# Side-chain changes in a minibinder against 3-oxoacyl-[acyl-carrier-protein] reductase

A phenylalanine at the start of a β-strand is the landmark of this site on 3-oxoacyl-[acyl-carrier-protein] reductase, an enzyme of bacterial fatty acid synthesis. A 76-residue minibinder pairs its fourth strand with that target strand and reaches the neighbouring helices and loops. All structures and outcomes here are computed, so each verdict reflects a prediction rather than an experiment.

Target sequence: MIDAGFGRFINIGTNLFQNPVVPYHDYNTSKAALLSFTRNVAKELGPHGITVNMASGGLLDKTNASAATPDVVFDLIREQTPLQKVTSPEEVADAILFFASPWSRGVTGQNLIVDGGLVMN

Starting binder: SITISFENVTDIVFKKLEDGSWLVFVTTPDGVYAFVISEKIFAKLKKQASVPMRLTLHIFENEDGKLEVEIEVEPL

Backbone model:
């Protein structure tokens, strides 16, 4: 329940939702900056009962941003991913909803990678 | 008090949650951000929001020790 009018802050750390022309090194720099921002704001807002987390996705299946990606890239990701699939936008949305829900009330300052286990922190 | 500024919001989307609060998505050149706000704050934000914009959230304690949120929108 949001008594103060602001309860959750969720950073979404994938460039695939935003702009397919973002340079590769800018993507990695932006992710690191977003994670640092997530941790700092989590410390600032924690005393007020507000959680701050990040949901990161990799290459996502069936998006406009990934439509130009060659099939062989999808096959490689699928083969190397523990869940044996390319992550869907719905699976990232589920993580965002988890962070928005009371069920994540004990989680703050974290980056949850939603990519079927391709990258492990 | 805490101030959160999104310097160049290019898109904003609202989703009502089952408990009556609102999940807000803001798109910027730096990333997509989401946060949960009350119905009261949603009404103010929905009325003022105009992309592209600078969106500023001021989060502070009032005289009673309760958190309040003020919204500032600057059209770009």
């Amino acid at each position: 329940m949001i008594d103060a009018g602001f309860g959750r802050f969720i950073n979404i750390g994938t460039n695939l939702f935003q702009n397919p022309v973002v340079p590769y090194h800018d993507y990695n720099t932006s992710k690191a900056a977003l994670l640092s921002f997530t941790r700092n704001v989590a410390k600032e807002l924690g005393p007020h009962g507000i959680t701050v987390n990040m949901a990161s996705g990799g290459l996502l299946d069936k998006t406009n941003a990934s439509a130009a990606t060659p099939d062989v890239v999808f096959d490689l990701i699928r083969e190397q991913t523990p869940l044996q699939k390319v992550t869907s936008p719905e699976e990232v949305a589920d993580a965002i909803l988890f962070f928005a829900s009371p069920w994540s009330r004990g989680v703050t300052g974290q980056n949850l990678i939603v990519d079927g286990g391709l990258v492990m922190n | 008090s805490i101030t959160i500024s999104f310097e160049n919001v290019t898109d904003i989307v609202f989703k009502k949650l089952e408990d009556g609060s609102w999940l807000v998505f803001v798109t910027t050149p730096d990333g997509v951000y989401a946060f949960v706000i009350s119905e009261k704050i949603f009404a103010k934000l929905k009325k003022q929001a105009s992309v592209p914009m600078r969106l500023t959230l001021h989060i502070f304690e009032n005289e009673d020790g309760k958190l309040e949120v003020e919204i500032e929108v600057e059209p770009l």

Each variant is made from, and compared with, the best design so far, called the reference.

## 1. V32W/V36E

On binder strand 4, V32 packs against target I12, and V36 against target I2, R8 and A100; both also make backbone hydrogen bonds to the target. What does V32W/V36E do?

Result: The variant is a poorer predicted binder, with no reliable placement on the target. Burying a charge at 36 may be costly, though the bulky tryptophan could also contribute.

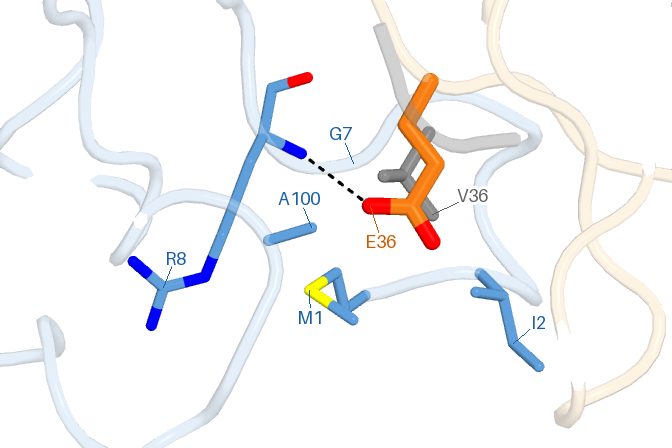
V36E, with the old side chain gray, the new one orange, and target I2, R8 and A100 blue. Only one of the repeated predictions is pictured each time, with dashes for its possible hydrogen bonds; the discussion ignores those that don't recur across predictions.

## 2. L23I

Binder L23, on strand 3, grazes target I10, I96, L97 and A100. Does L23I make a difference?

Result: Predicted binding is about the same, and leucine stays. Isoleucine still brushes all but L97, suggesting that this loose contact accepts either shape.

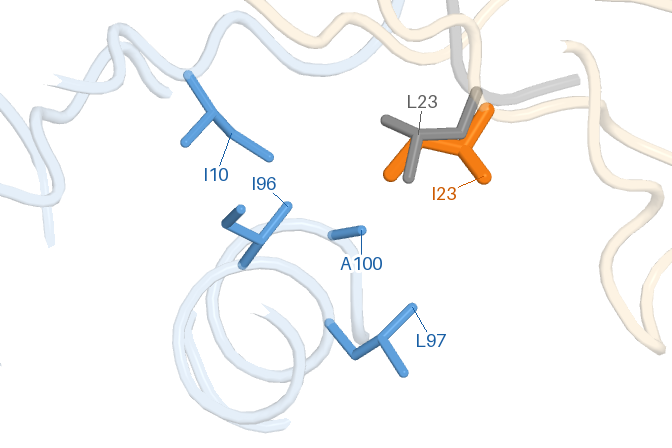
L23I beside target I10, I96, L97 and A100.

## 3. Y33A/A34M

In mid-strand 4, binder Y33 lies against target F9, N11 and L34, while A34 touches target I10 and pairs with its backbone. How does Y33A/A34M fare?

Result: This is a poorer predicted binder, and its docking is uncertain. Losing the ring may leave a gap, or methionine may crowd the paired strands.

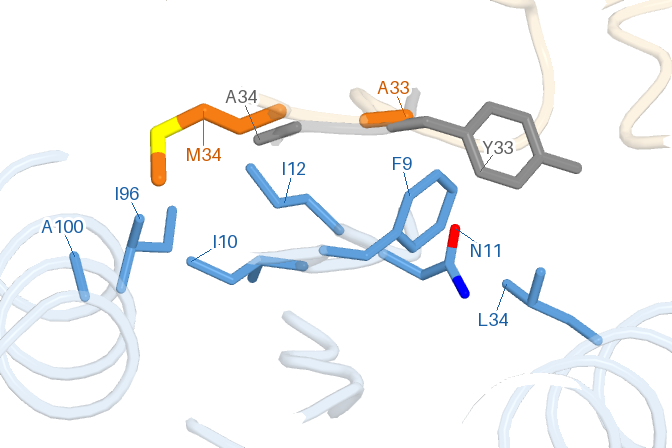
Y33A/A34M with target F9, I10, N11 and L34.

## 4. V32E

Binder V32, on strand 4, meets target I12 through packing and a backbone hydrogen bond. What happens when V32E puts a charge here?

Result: V32E is a better predicted binder and becomes the reference. Glutamate keeps both contacts; elsewhere, binder I4 gains target F6 and V36 stops packing against target R8. These contacts do not clearly explain the gain.

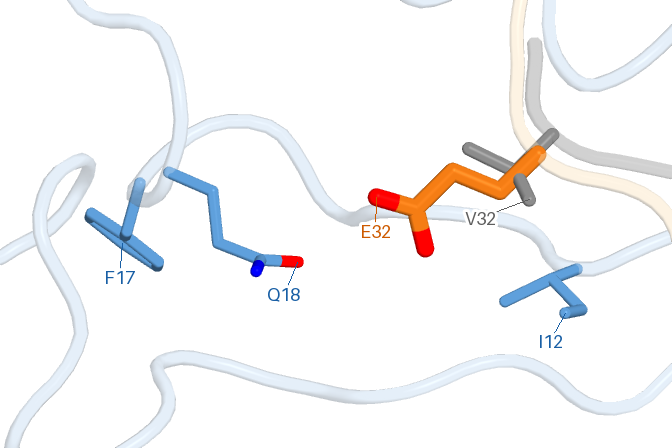
V32E near target I12, F17 and Q18.

## 5. L17G/A34S/I37L

Binder L17, on strand 2, skims target L97 and A100. On strand 4, A34 sits against target I10, and I37 lightly touches target G5 and F6. What follows from L17G/A34S/I37L?

Result: A far poorer predicted binder emerges, without a dependable bound structure. Glycine may destabilize the sheet, or serine's hydroxyl may suit the hydrophobic I10 badly; the effects cannot be separated.

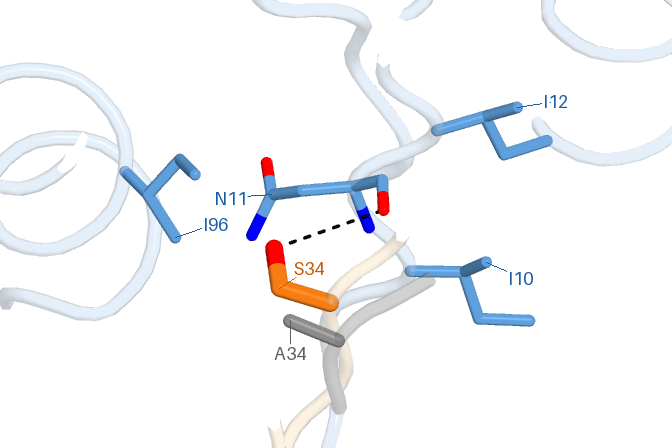
A34S with target I10, N11, I12 and I96.

## 6. S38H/L57Y

Binder loop residue S38 rests on target G5 and bonds to its backbone, while L57, on strand 5, contacts target F6. How do the rings of S38H/L57Y fit?

Result: The design is a poorer predicted binder, and it shifts on the target. H38 loses the backbone bond, and Y57 contacts target F9 instead, which binder F6 and Y33 no longer cover. Added bulk at either position may force the shift.

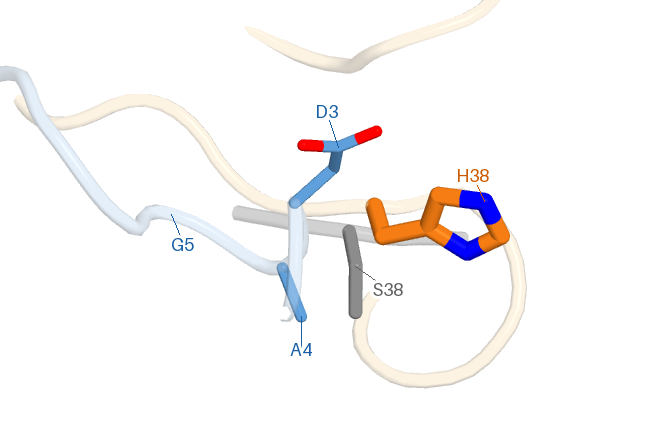
S38H beside target D3, A4 and G5.

## 7. F35L/E68D

Binder F35, on strand 4, packs against target F6 and F9; E68, on strand 6, just reaches target A4. What is the effect of F35L/E68D?

Result: The pair makes a poorer predicted binder. Both new residues keep the same partners, but surrounding contacts rearrange, with binder I4 leaving target F6 for F37. Leucine probably fills the aromatic cluster less well, although its effect is not isolated.

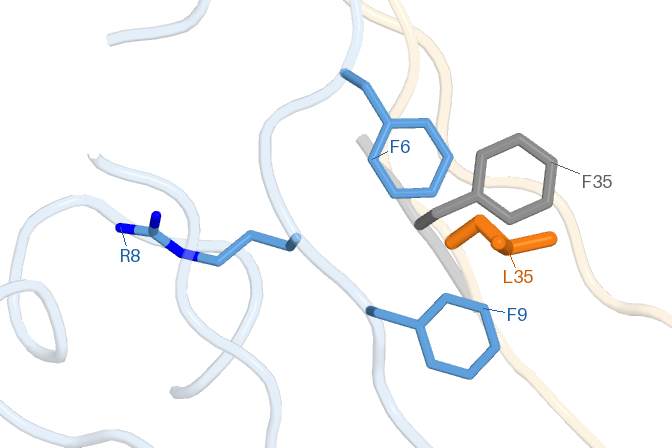
F35L with target F6, R8 and F9.

## 8. S21D/S38N/L67T

In the reference, S21 on strand 3 has no lasting target contact, loop residue S38 pairs with target G5, and L67 on strand 6 touches target A4 and H48. How does S21D/S38N/L67T compare?

Result: It is a better predicted binder, and all three changes carry forward. D21 contacts target M1 and hydrogen-bonds to the backbone of target I2, N38 holds G5, and T67 adds a hydrogen bond to H48 while retaining the packing. The new polar contacts plausibly help, despite a lost backbone bond between binder V36 and target R8.

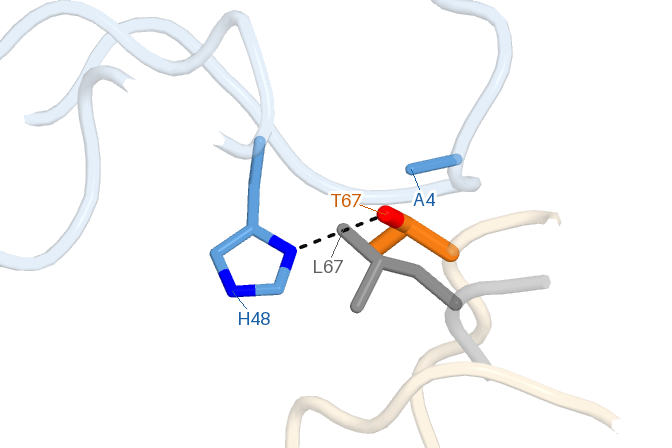
L67T beside target A4 and H48.

## 9. N38A

Binder N38, in the loop after strand 4, touches target G5 and bonds to its backbone. Does trimming it with N38A matter?

Result: The variant is a comparable predicted binder, so N38 remains. Alanine preserves both contacts, as might be expected when the hydrogen bond uses only main-chain atoms.

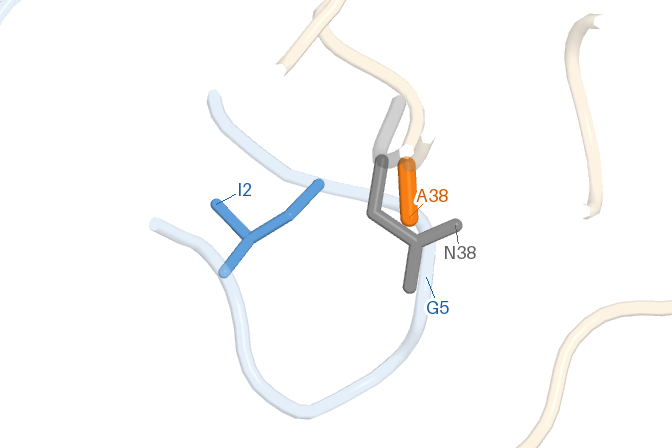
N38A near target I2 and G5.

## 10. E32G

On strand 4, binder E32 now lies against target I12 and F17 and pairs with the I12 backbone. What does removing its side chain with E32G do?

Result: Predicted binding hardly moves, and the reference keeps E32. The backbone bond survives without the packing, and binder T27 picks up target F17. Glutamate's charge therefore seems dispensable; its earlier benefit may have come from replacing valine.

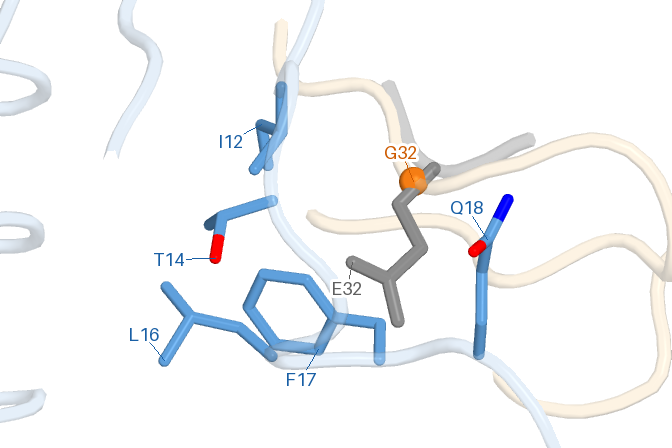
E32G with target I12, L16 and F17.

## 11. V36F

Binder V36, on strand 4, nestles among target I2, R8 and A100 and bonds to the backbone of target G7. How does the larger hydrophobe of V36F do?

Result: This single change gives a far poorer predicted binder that cannot be placed with confidence. The space likely fits valine but is too tight for a ring.

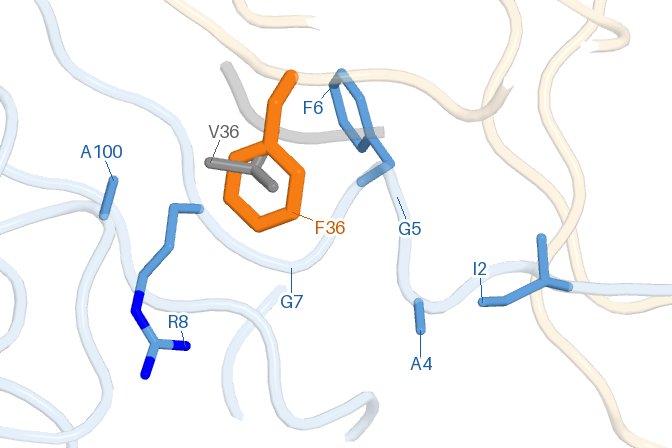
V36F among target I2, G7, R8 and A100.

## 12. I2M/D21F/E32V

Binder loop residue I2 touches target E44 and L45, D21 on strand 3 holds target M1 and I2, and E32 on strand 4 meets target I12 and F17. What comes of I2M/D21F/E32V?

Result: The combination is a far poorer predicted binder. M2 adds target V41, but F21 has no stable partner and V32 loses F17. Releasing the target's N-terminus and restoring valine may both contribute.

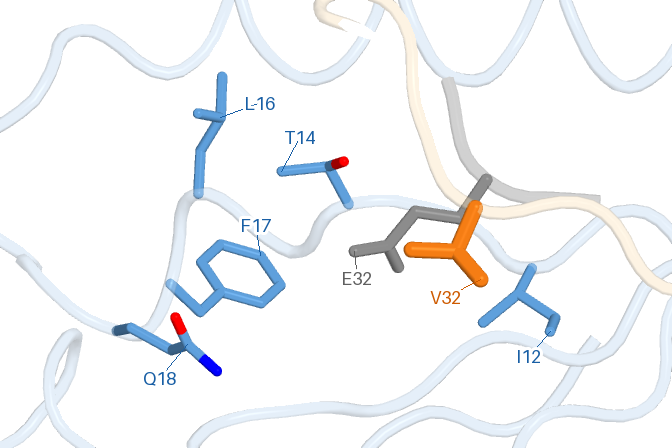
E32V near target I12, L16 and F17.

## 13. F25L

From strand 3, binder F25 presses on target I12 and I96. What changes with F25L?

Result: The variant is an equally good predicted binder, or nearly so, and F25 is retained. Leucine only grazes I12, which suggests that the ring's packing contributes little.

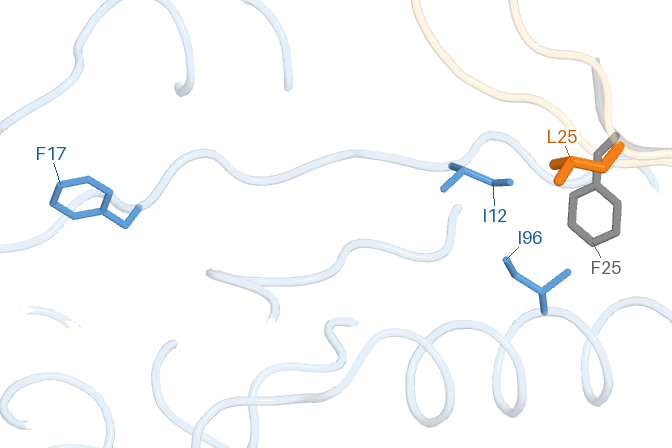
F25L with target I12, F17 and I96.

## 14. I2P/E61N

Binder I2, in the N-terminal loop, contacts target E44 and L45, while E61 on strand 5 has no consistent partner. How does I2P/E61N perform?

Result: The design is a better predicted binder and takes over as the reference. P2 keeps both contacts and adds target H48, N61 hydrogen-bonds to H48, and binder I59 also packs against it. Enclosing this histidine probably helps, though neither change can be credited alone.

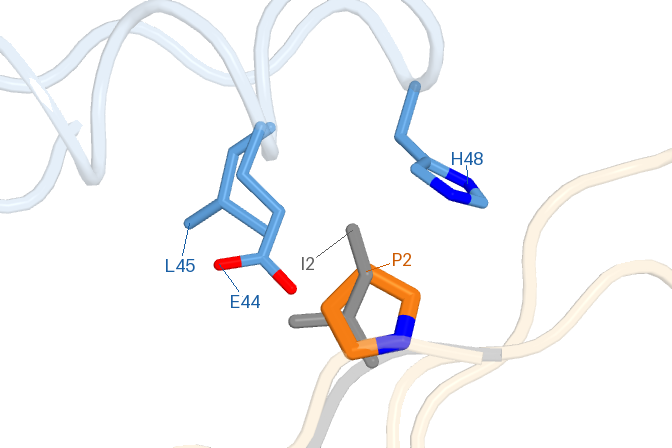
I2P beside target E44, L45 and H48.

## 15. F35Q/K66R

Binder F35, on strand 4, sits against target F6 and F9, and K66, on strand 6, brushes target D3. Where does F35Q/K66R rank?

Result: It is a far poorer predicted binder. Q35 still touches both rings and R66 forms a salt bridge with D3, but binder D19 and D21 lose their hydrogen bonds to the target's N-terminal backbone. A polar amide in the aromatic cluster is the likelier cause, consistent with variant 7.

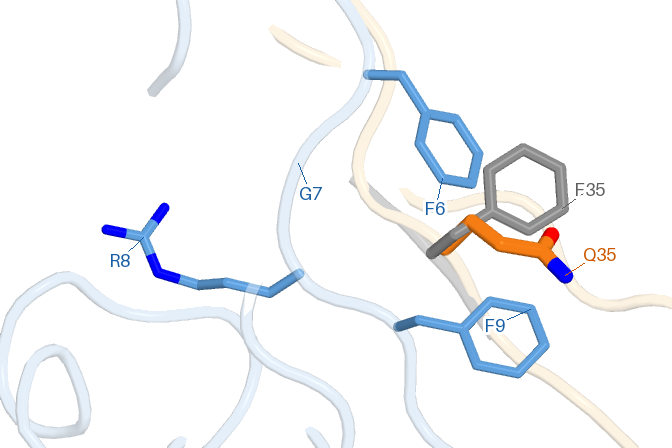
F35Q with target F6, G7, R8 and F9.

## 16. Y33H/N38S/I71V

Binder Y33, on strand 4, covers target F9 and N11, loop residue N38 pairs with target G5, and I71 on strand 6 makes no regular target contact. What does Y33H/N38S/I71V bring?

Result: The variant is a poorer predicted binder and is set aside. H33 keeps F9 and hydrogen-bonds to N11, S38 holds G5, and V71 stays clear. Since position 38 tolerates alanine, losing tyrosine's larger ring is a plausible explanation.

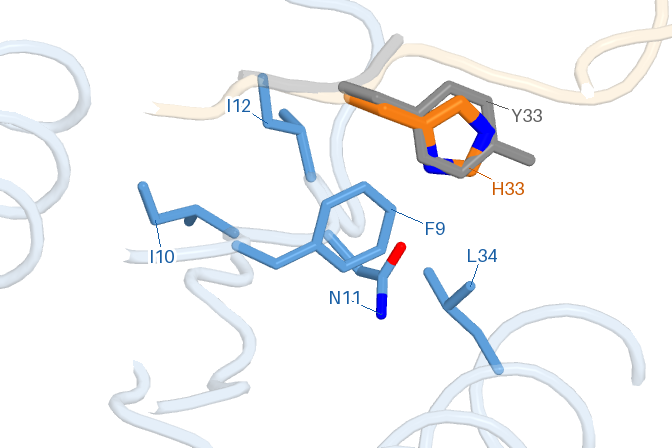
Y33H near target F9, N11 and L34.

## The final design

Variant 14 is the overall best and a far better predicted binder than the start. It carries I2P/S21D/V32E/S38N/E61N/L67T.

Final binder: SPTISFENVTDIVFKKLEDGDWLVFVTTPDGEYAFVINEKIFAKLKKQASVPMRLTLHIFNNEDGKTEVEIEVEPL

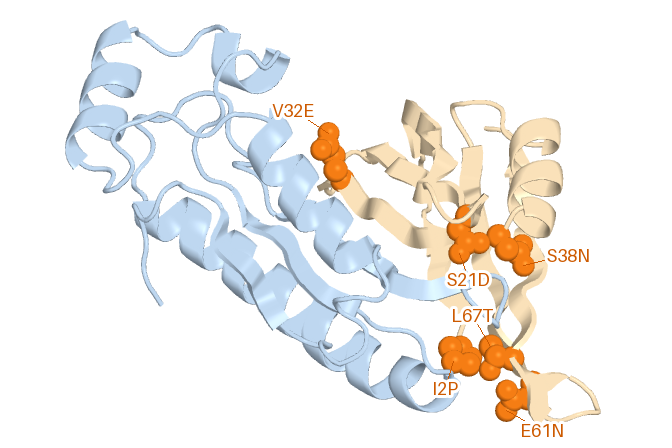
The final complex, with the target pale blue, the binder pale orange, and side chains that differ from the start as orange spheres.

## What this target wants

The predictions favor an interface built on binder strand 4 and the following loop, with backbone bonds to target G5, G7, I10 and I12. They favor aromatic Y33 and F35 against the target's phenylalanines, a small A34 and a compact, hydrophobic V36. Position 32 does well with glutamate or glycine, 38 accepts asparagine or alanine, and 23 and 25 tolerate modest hydrophobic swaps.

Around this core, the predictions favor short polar side chains: D21 at the target's N-terminus, and N61 and T67 alongside P2 at target H48. The clearest thing to avoid is a ring at binder position 36. Evidence from combined changes also argues against charge at 36, larger or polar residues at 34, smaller residues at 33 and 35, and rings at 21, 38 or 57.